Mutating a minibinder against NADH ubiquinone oxidoreductase

The target was a protein from Pseudomonadota annotated as NADH ubiquinone oxidoreductase, possibly a single domain of it. Its site consisted mostly of loops bearing hydrophobic side chains, with charged residues nearby.

Target sequence: MKQNIFSLGLAGTLMMHCASGFADDLLIDDFSDDASSRWEFIADGVMGGVSYGSVQFNHVEKNDVMILSGTVSTENNGGFIQARRALSVDKTRDYQGIMLTVKGNGEEYFLHLRSFWTLLPWQYYQAGFKTDSNWKEVAIPFSAFKPSSRVLPKNIASKDVESLGVVAFGRDHEASITITDIRLY

Starting minibinder, 68 residues with four helices: GIDWEAALKDPQFRGNMRRFLEVMRERGYTREQVYEYLLEQIEAAKDEIPEEDRAGMREFYRRMVFEL

This is the structural model for those sequences.
Amino acid sequence: MKQNIFSLGLAGTLMMHCASGFADDLLIDDFSDDASSRWEFIADGVMGGVSYGSVQFNHVEKNDVMILSGTVSTENNGGFIQARRALSVDKTRDYQGIMLTVKGNGEEYFLHLRSFWTLLPWQYYQAGFKTDSNWKEVAIPFSAFKPSSRVLPKNIASKDVESLGVVAFGRDHEASITITDIRLY
Amino acid sequence: GIDWEAALKDPQFRGNMRRFLEVMRERGYTREQVYEYLLEQIEAAKDEIPEEDRAGMREFYRRMVFEL
Repeated sequence: MKQNIFSLGLAGTLMMHCASGFADDLLIDDFSDDASSRWEFIADGVMGGVSYGSVQFNHVEKNDVMILSGTVSTENNGGFIQARRALSVDKTRDYQGIMLTVKGNGEEYFLHLRSFWTLLPWQYYQAGFKTDSNWKEVAIPFSAFKPSSRVLPKNIASKDVESLGVVAFGRDHEASITITDIRLY
Repeated sequence: GIDWEAALKDPQFRGNMRRFLEVMRERGYTREQVYEYLLEQIEAAKDEIPEEDRAGMREFYRRMVFEL
């Protein structure tokens, strides 16, 4: 007698408490204080890859920021660098997505989300966004995140998220992205 | 490919598996049912997972599910 992965706490019956029109954003990180203790740099070495880089925390243009930079190489079946942190979301609230305030070097970057059921390094939910050299807000709804494999549940909700990664991925390129704010909305 | 022996010792993968097993136990699944489920996931995705990685993944799951 087997239950499929759909029973792992994914939405069945929604308690549709209509938002009363005033949903407060929840700050995930503004990179103040001891931000380096919250974020971990990870590269594709676990898969044999050769990408390299760093995550740095600075004060730039009146804001505390996180900077992800490095060289992404697809050699040896690799192709990523990332900054990742644990995330604990209020289970009693439904959020629509993740908002970032970013600037970069014109490359596309990605968010990775993980849950209790994403057991392996290549299991995650991914959504991409473009950058340019000016600060901009990027809003990414949870519905835009796609599972990395069809064995994962198709959807992930805010209550299921256990970590958030900012990722340079998928092709040979130089990564340079600066973030000053990440929120749930 | 994947260094499954390193993965078996990795605190993060062990922690991920331990949490997963805890949630599944709370939902009433036996370790045998959990292992069977994970094997079904590998089979369902066999066109995405090279043969050599499938064998390693089965052994990784077996060790984790029954030894943690």

At the start, the binder covered a target loop containing Phe116, Leu119, Leu120, Pro121 and Trp122, while its third helix met a second target loop at Ser149, Arg150 and Val151. All structures and binding outcomes here were computed, and none was measured.

Step 1 made I2Y+F13L, replacing residues that rested on target Trp122 and Pro121, respectively. The pair was predicted to be strongly beneficial and gave the current lead. Tyr2 and Leu13 kept the same partners, so the contacts did not explain the gain, and neither mutation could be credited alone.

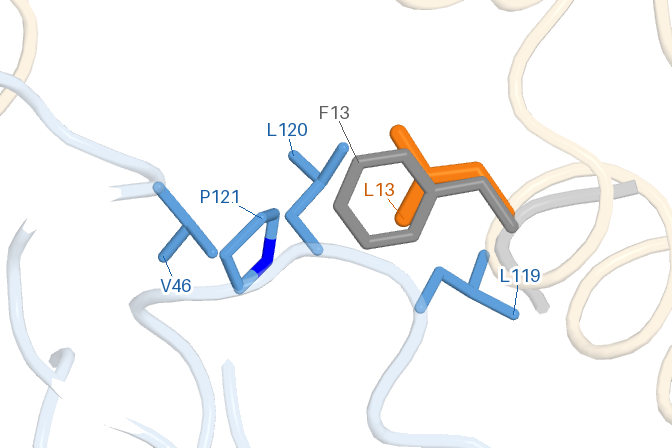
F13L near target Leu119, Leu120 and Pro121, with the old side chain gray, the new one orange and target residues blue. The close-ups each come from a single predicted structure, whose polar contacts are dashed; the discussion ignores those that don't recur across predictions.

In step 2, Q41V+D47E altered helix 3, where Gln41 touched target Val151 and Asp47 formed a salt bridge with target Arg150. The prediction was strongly deleterious. The binder could not be placed reliably, leaving it unclear whether the branched valine or the longer acid was responsible.

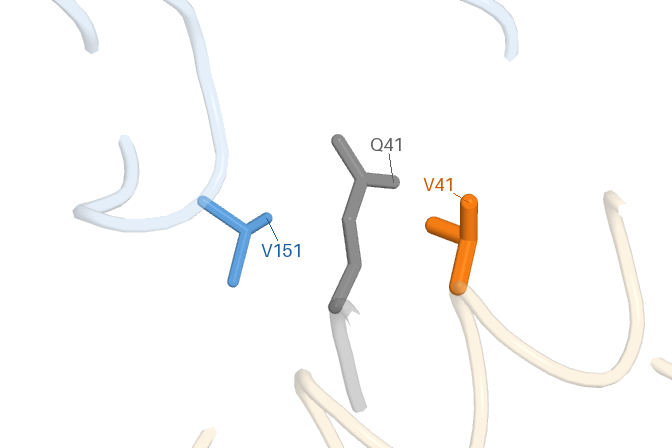
Q41V beside target Val151.

Step 3, F60Y, added a hydroxyl to a helix 4 ring lying against target Leu120. It was predicted to be neutral and was not kept. Tyr60 made the same contact, suggesting that either ring could serve.

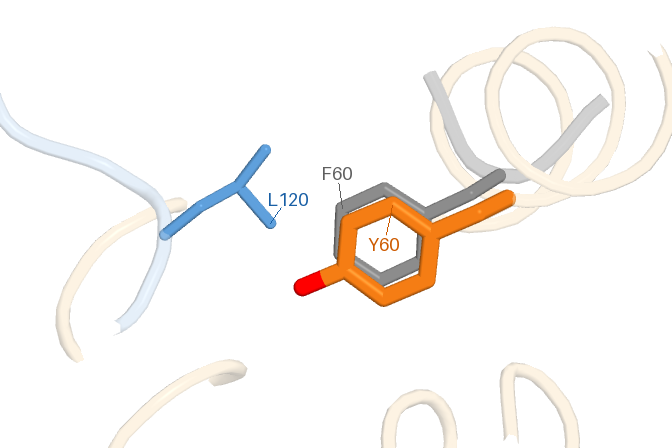
F60Y beside target Leu120.

Step 4 combined K9R+R27Q+F60Y. Lys9 had no consistent partner, while Arg27 touched target Phe116 and Phe60 target Leu120. Together the mutations were predicted to be strongly deleterious. Arg9 remained unengaged, Gln27 met target Gly9, and Tyr60 added a hydrogen bond to the backbone of target Leu119, as binder Asn16 lost its own. Because F60Y alone was neutral, the harm probably involved the other mutations or their interplay with it.

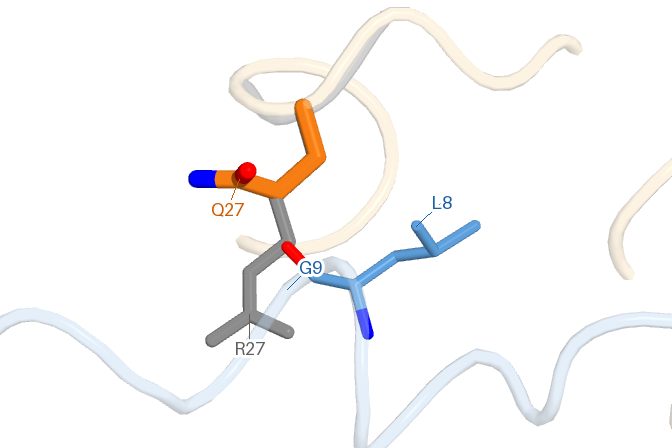
R27Q near target Leu8 and Gly9, with the old binder superimposed on the new pose.

Step 5, Y2F+D47N, changed the tyrosine on target Trp122 and the aspartate paired with target Arg150. This was predicted to be deleterious. The binder shifted, Phe2 touched target Pro121 and Trp122, and Asn47 had no lasting contact. Binder Glu48 also lost its hydrogen bond to target Ser149. The missing charge was a plausible cause, though not an isolated one.

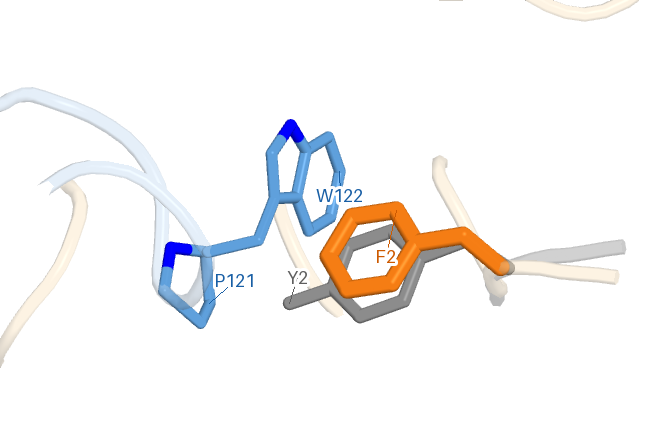
Y2F beside target Pro121 and Trp122.

In step 6, E48Q+M57I replaced a glutamate bonded to target Ser149 and Arg150 and a methionine that grazed target Leu120. A strongly deleterious effect was predicted. Gln48 kept the hydrogen bonds but not the salt bridge to the arginine, while Ile57 packed against target Leu120 and Trp122. Losing the charge may have outweighed the added packing.

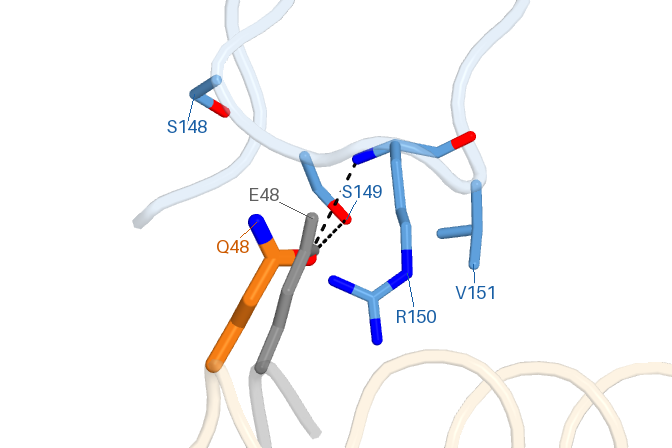
E48Q beside target Ser149, Arg150 and Val151.

Step 7 introduced L13E+F20P into helix 2, where Leu13 lay on target Pro121 and Phe20 on target Phe116, Trp117 and Leu119. The pair was predicted to be strongly deleterious, and no dependable binding arrangement emerged. Glutamate is costly to bury and proline disrupts helices, so either could have been responsible.

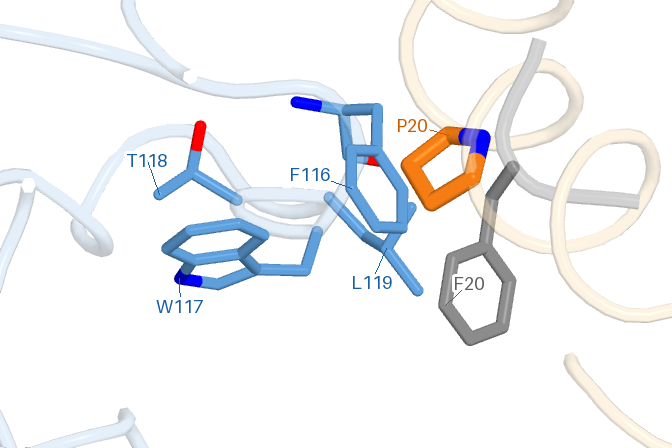
F20P near target Phe116, Trp117 and Leu119, with the variant superimposed on the earlier pose.

Step 8 made Y37L+A44I+M57V. In the current lead, Tyr37 had no stable partner, Ala44 made a backbone hydrogen bond to target Arg150, and Met57 only brushed target Leu120. The trio was predicted to be beneficial and was carried forward. Leu37 reached target Ile5, Ile44 kept the bond and added target Val151, and Val57 met target Leu120 and Trp122. Binder Tyr2 and Asp3 also engaged target Val46, although binder Asn16 left target Leu119 and binder Arg27 left target Phe116. Better hydrophobic packing probably helped, but each mutation's share was unknown.

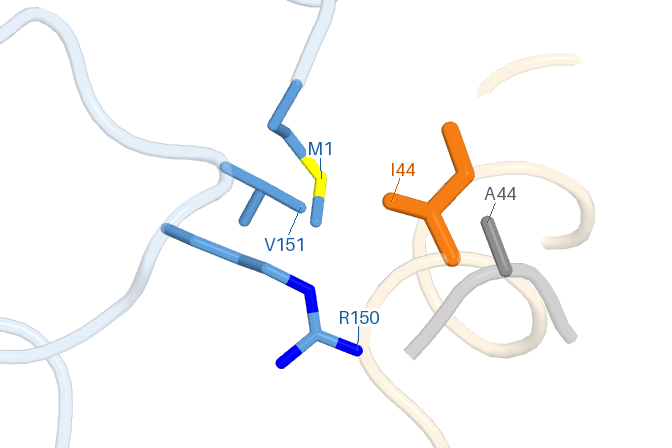
A44I near target Arg150 and Val151, with the old binder superimposed on the new pose.

Step 9, L38I, altered a helix 3 leucine resting on target Leu119. The exchange was predicted to be strongly deleterious. Ile38 only skimmed target Ile5, while binder Ile44 lost target Val151 and binder Val57 lost target Trp122. Moving the side chain's branch closer to the backbone apparently disturbed packing beyond the mutated position.

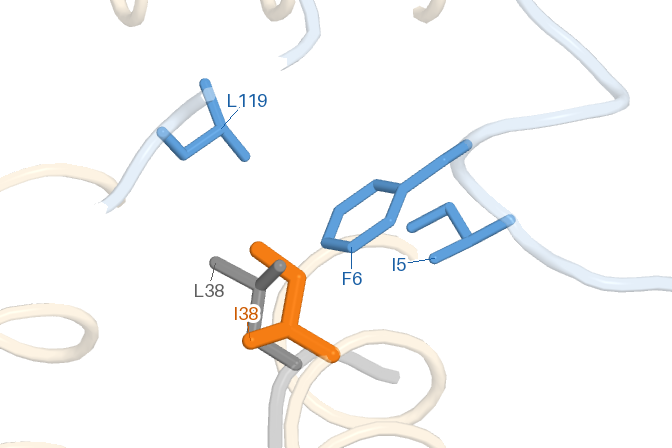
L38I with target Ile5, Phe6 and Leu119.

In step 10, G1K+A45L changed two lightly engaged residues, Gly1 near target Val46 to Gly48 and Ala45 near target Ser149 to Val151. The predicted effect was neutral, and the current lead stood. Lys1 remained marginal, while Leu45 gained target Val151 as binder Gln41 lost it, perhaps just trading one contact for another.

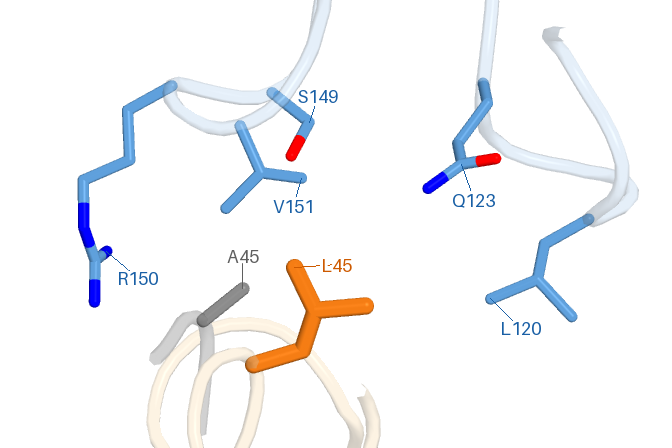
A45L near target Ser149, Arg150 and Val151.

Step 11 made M17R in helix 2, where methionine lay against target Leu119. It was predicted to be deleterious. Arg17 scarcely reached that leucine, and binder Leu38 lost it too. A charged side chain was probably a poor match for this nonpolar surface.

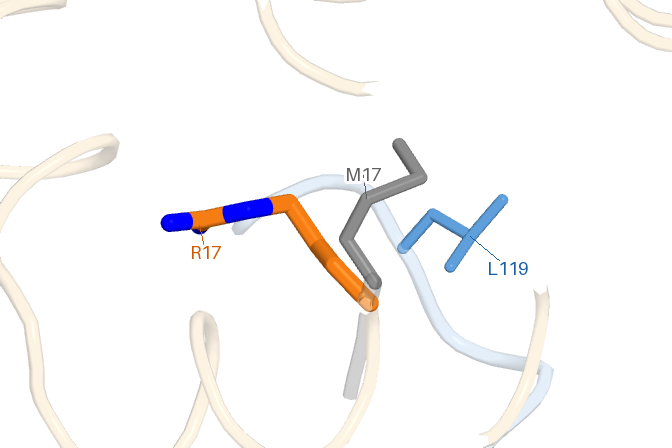
M17R beside target Leu119.

Step 12 combined N16K+V23I+K46A. Asn16 hydrogen-bonded to the backbone of target Ser115 and, like Val23, touched target Phe116, while Lys46 grazed target Arg150. The set was predicted to be strongly deleterious. Lys16 added contacts, including a salt bridge to target Glu162, and Ile23 and Ala46 kept their partners. However, the binder moved, and its Asp10 lost a salt bridge to target Arg84. The local gains may have come at the expense of the overall fit.

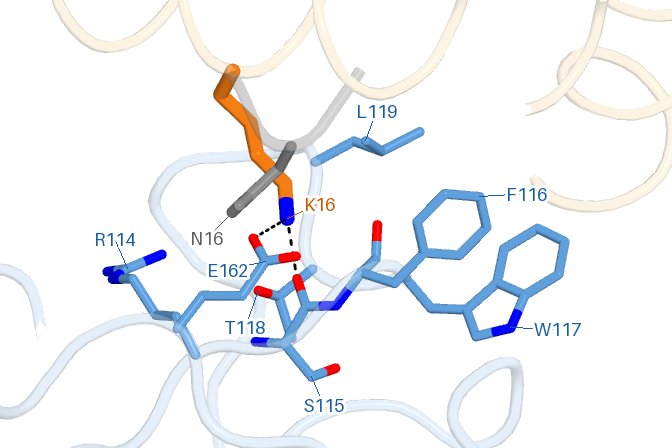
N16K near target Ser115, Phe116, Leu119 and Glu162.

Step 13 paired F20L+E48Q. Phe20 then touched target Phe6, Phe116 and Leu119, and Glu48 held target Ser149 and Arg150. The prediction was deleterious. Leu20 touched target Ile5 and Phe116 but missed Leu119, and Gln48 retained only the serine. Either loss could have mattered, although this was the second unfavorable variant to contain E48Q.

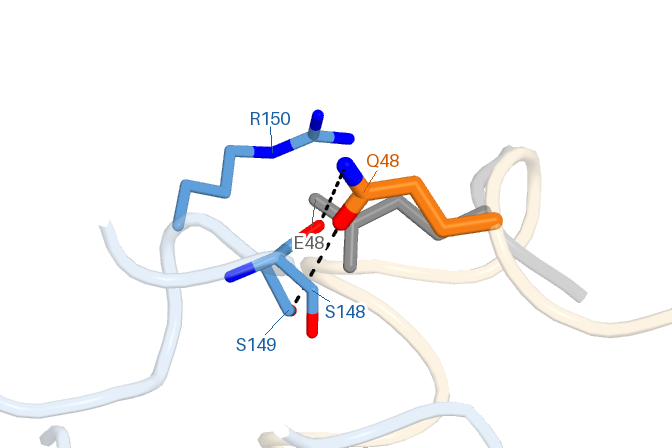
E48Q beside target Ser148, Ser149 and Arg150.

In step 14, Q12E changed a helix 2 glutamine hydrogen-bonded to target Arg84 and Ser163. The mutation was predicted to be beneficial and joined the current lead. Glu12 kept the bond to the serine and formed a salt bridge with the arginine. Adding a complementary charge with little change in shape was the likely advantage.

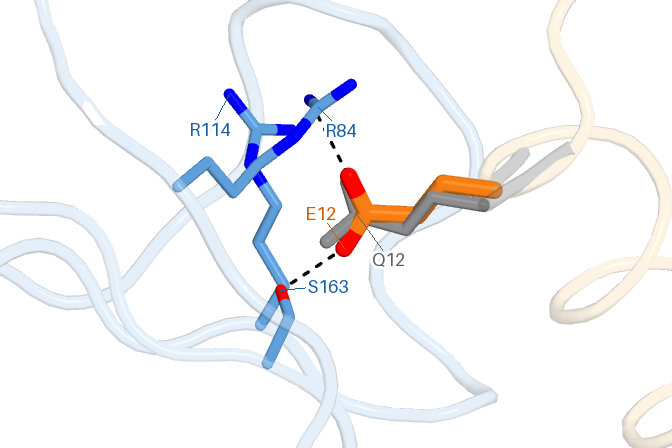
Q12E beside target Arg84, Arg114 and Ser163.

Step 15 made F20M+A45D+D47Y. Phe20 lay on target Phe116, Trp117 and Leu119, Ala45 brushed the second target loop, and Asp47 paired with target Arg150. These mutations were predicted to be strongly deleterious. Met20 kept the ring's partners and added target Ile5 and Leu10, and Asp45 hydrogen-bonded to target Ser149. Tyr47, however, found no regular partner, and binder Glu48 lost its hydrogen bonds to that loop. A disrupted hold around the arginine may have been the main cost.

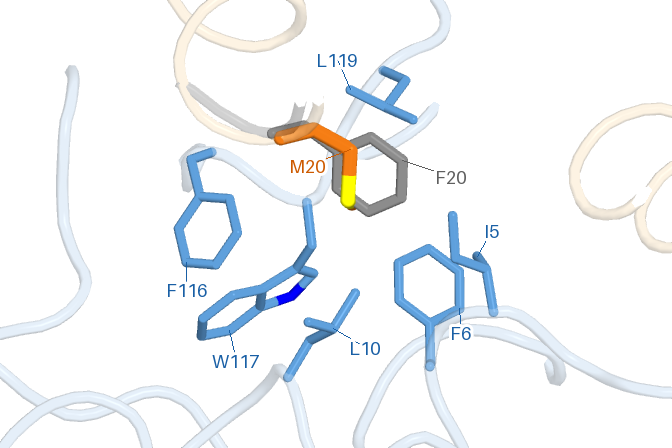
F20M near target Phe116, Trp117 and Leu119, with the old binder superimposed on the new pose.

Step 16, F20N, replaced the same ring on target Phe116, Trp117 and Leu119. It was predicted to be deleterious. Asn20 touched target Phe116 and bonded to its backbone but lost the other two partners, suggesting that a hydrogen bond could not replace broad hydrophobic packing.

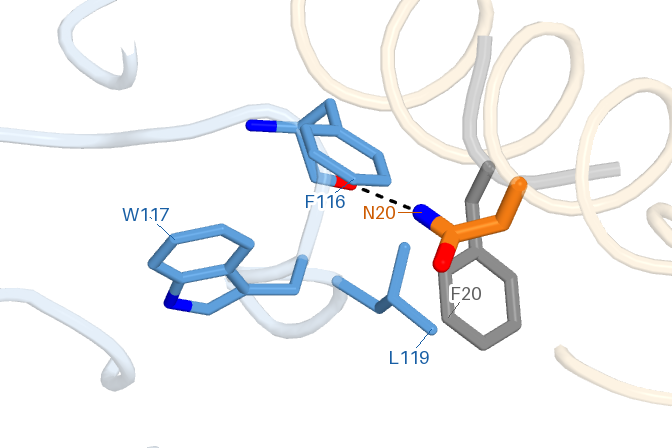
F20N beside target Phe116, Trp117 and Leu119.

The best design was therefore the lead from step 14, carrying I2Y+Q12E+F13L+Y37L+A44I+M57V. Together these mutations were predicted to be strongly beneficial relative to the start, and the interface was modelled with confidence.

Final sequence: GYDWEAALKDPELRGNMRRFLEVMRERGYTREQVYELLLEQIEIAKDEIPEEDRAGVREFYRRMVFEL

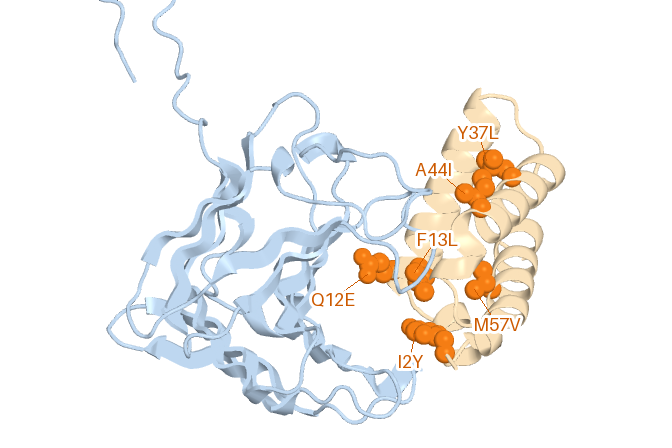
The final complex, with the target pale blue, the binder pale orange and side chains that differ from the start as orange spheres.

Overall, the predictions favored a binder that covered the target loop from Phe116 to Trp122 with hydrophobic side chains. Single mutations supported binder Met17, Phe20 and Leu38, all on target Leu119. Binder Tyr2, Trp4, Leu13 and Val57 covered target Leu120 to Trp122, and binder Ile44 met target Val151, though none was tested alone. Binder position 60 accepted phenylalanine or tyrosine.

Around this patch, the predictions favored acids facing arginines: binder Glu12 at target Arg84 and, on evidence from combined mutations only, binder Asp47 and Glu48 at target Arg150. They disfavored removing the latter two charges, putting polar or charged residues at binder positions 17 and 20, and exchanging leucine for isoleucine at 38. Extra contacts alone did not ensure better predicted binding.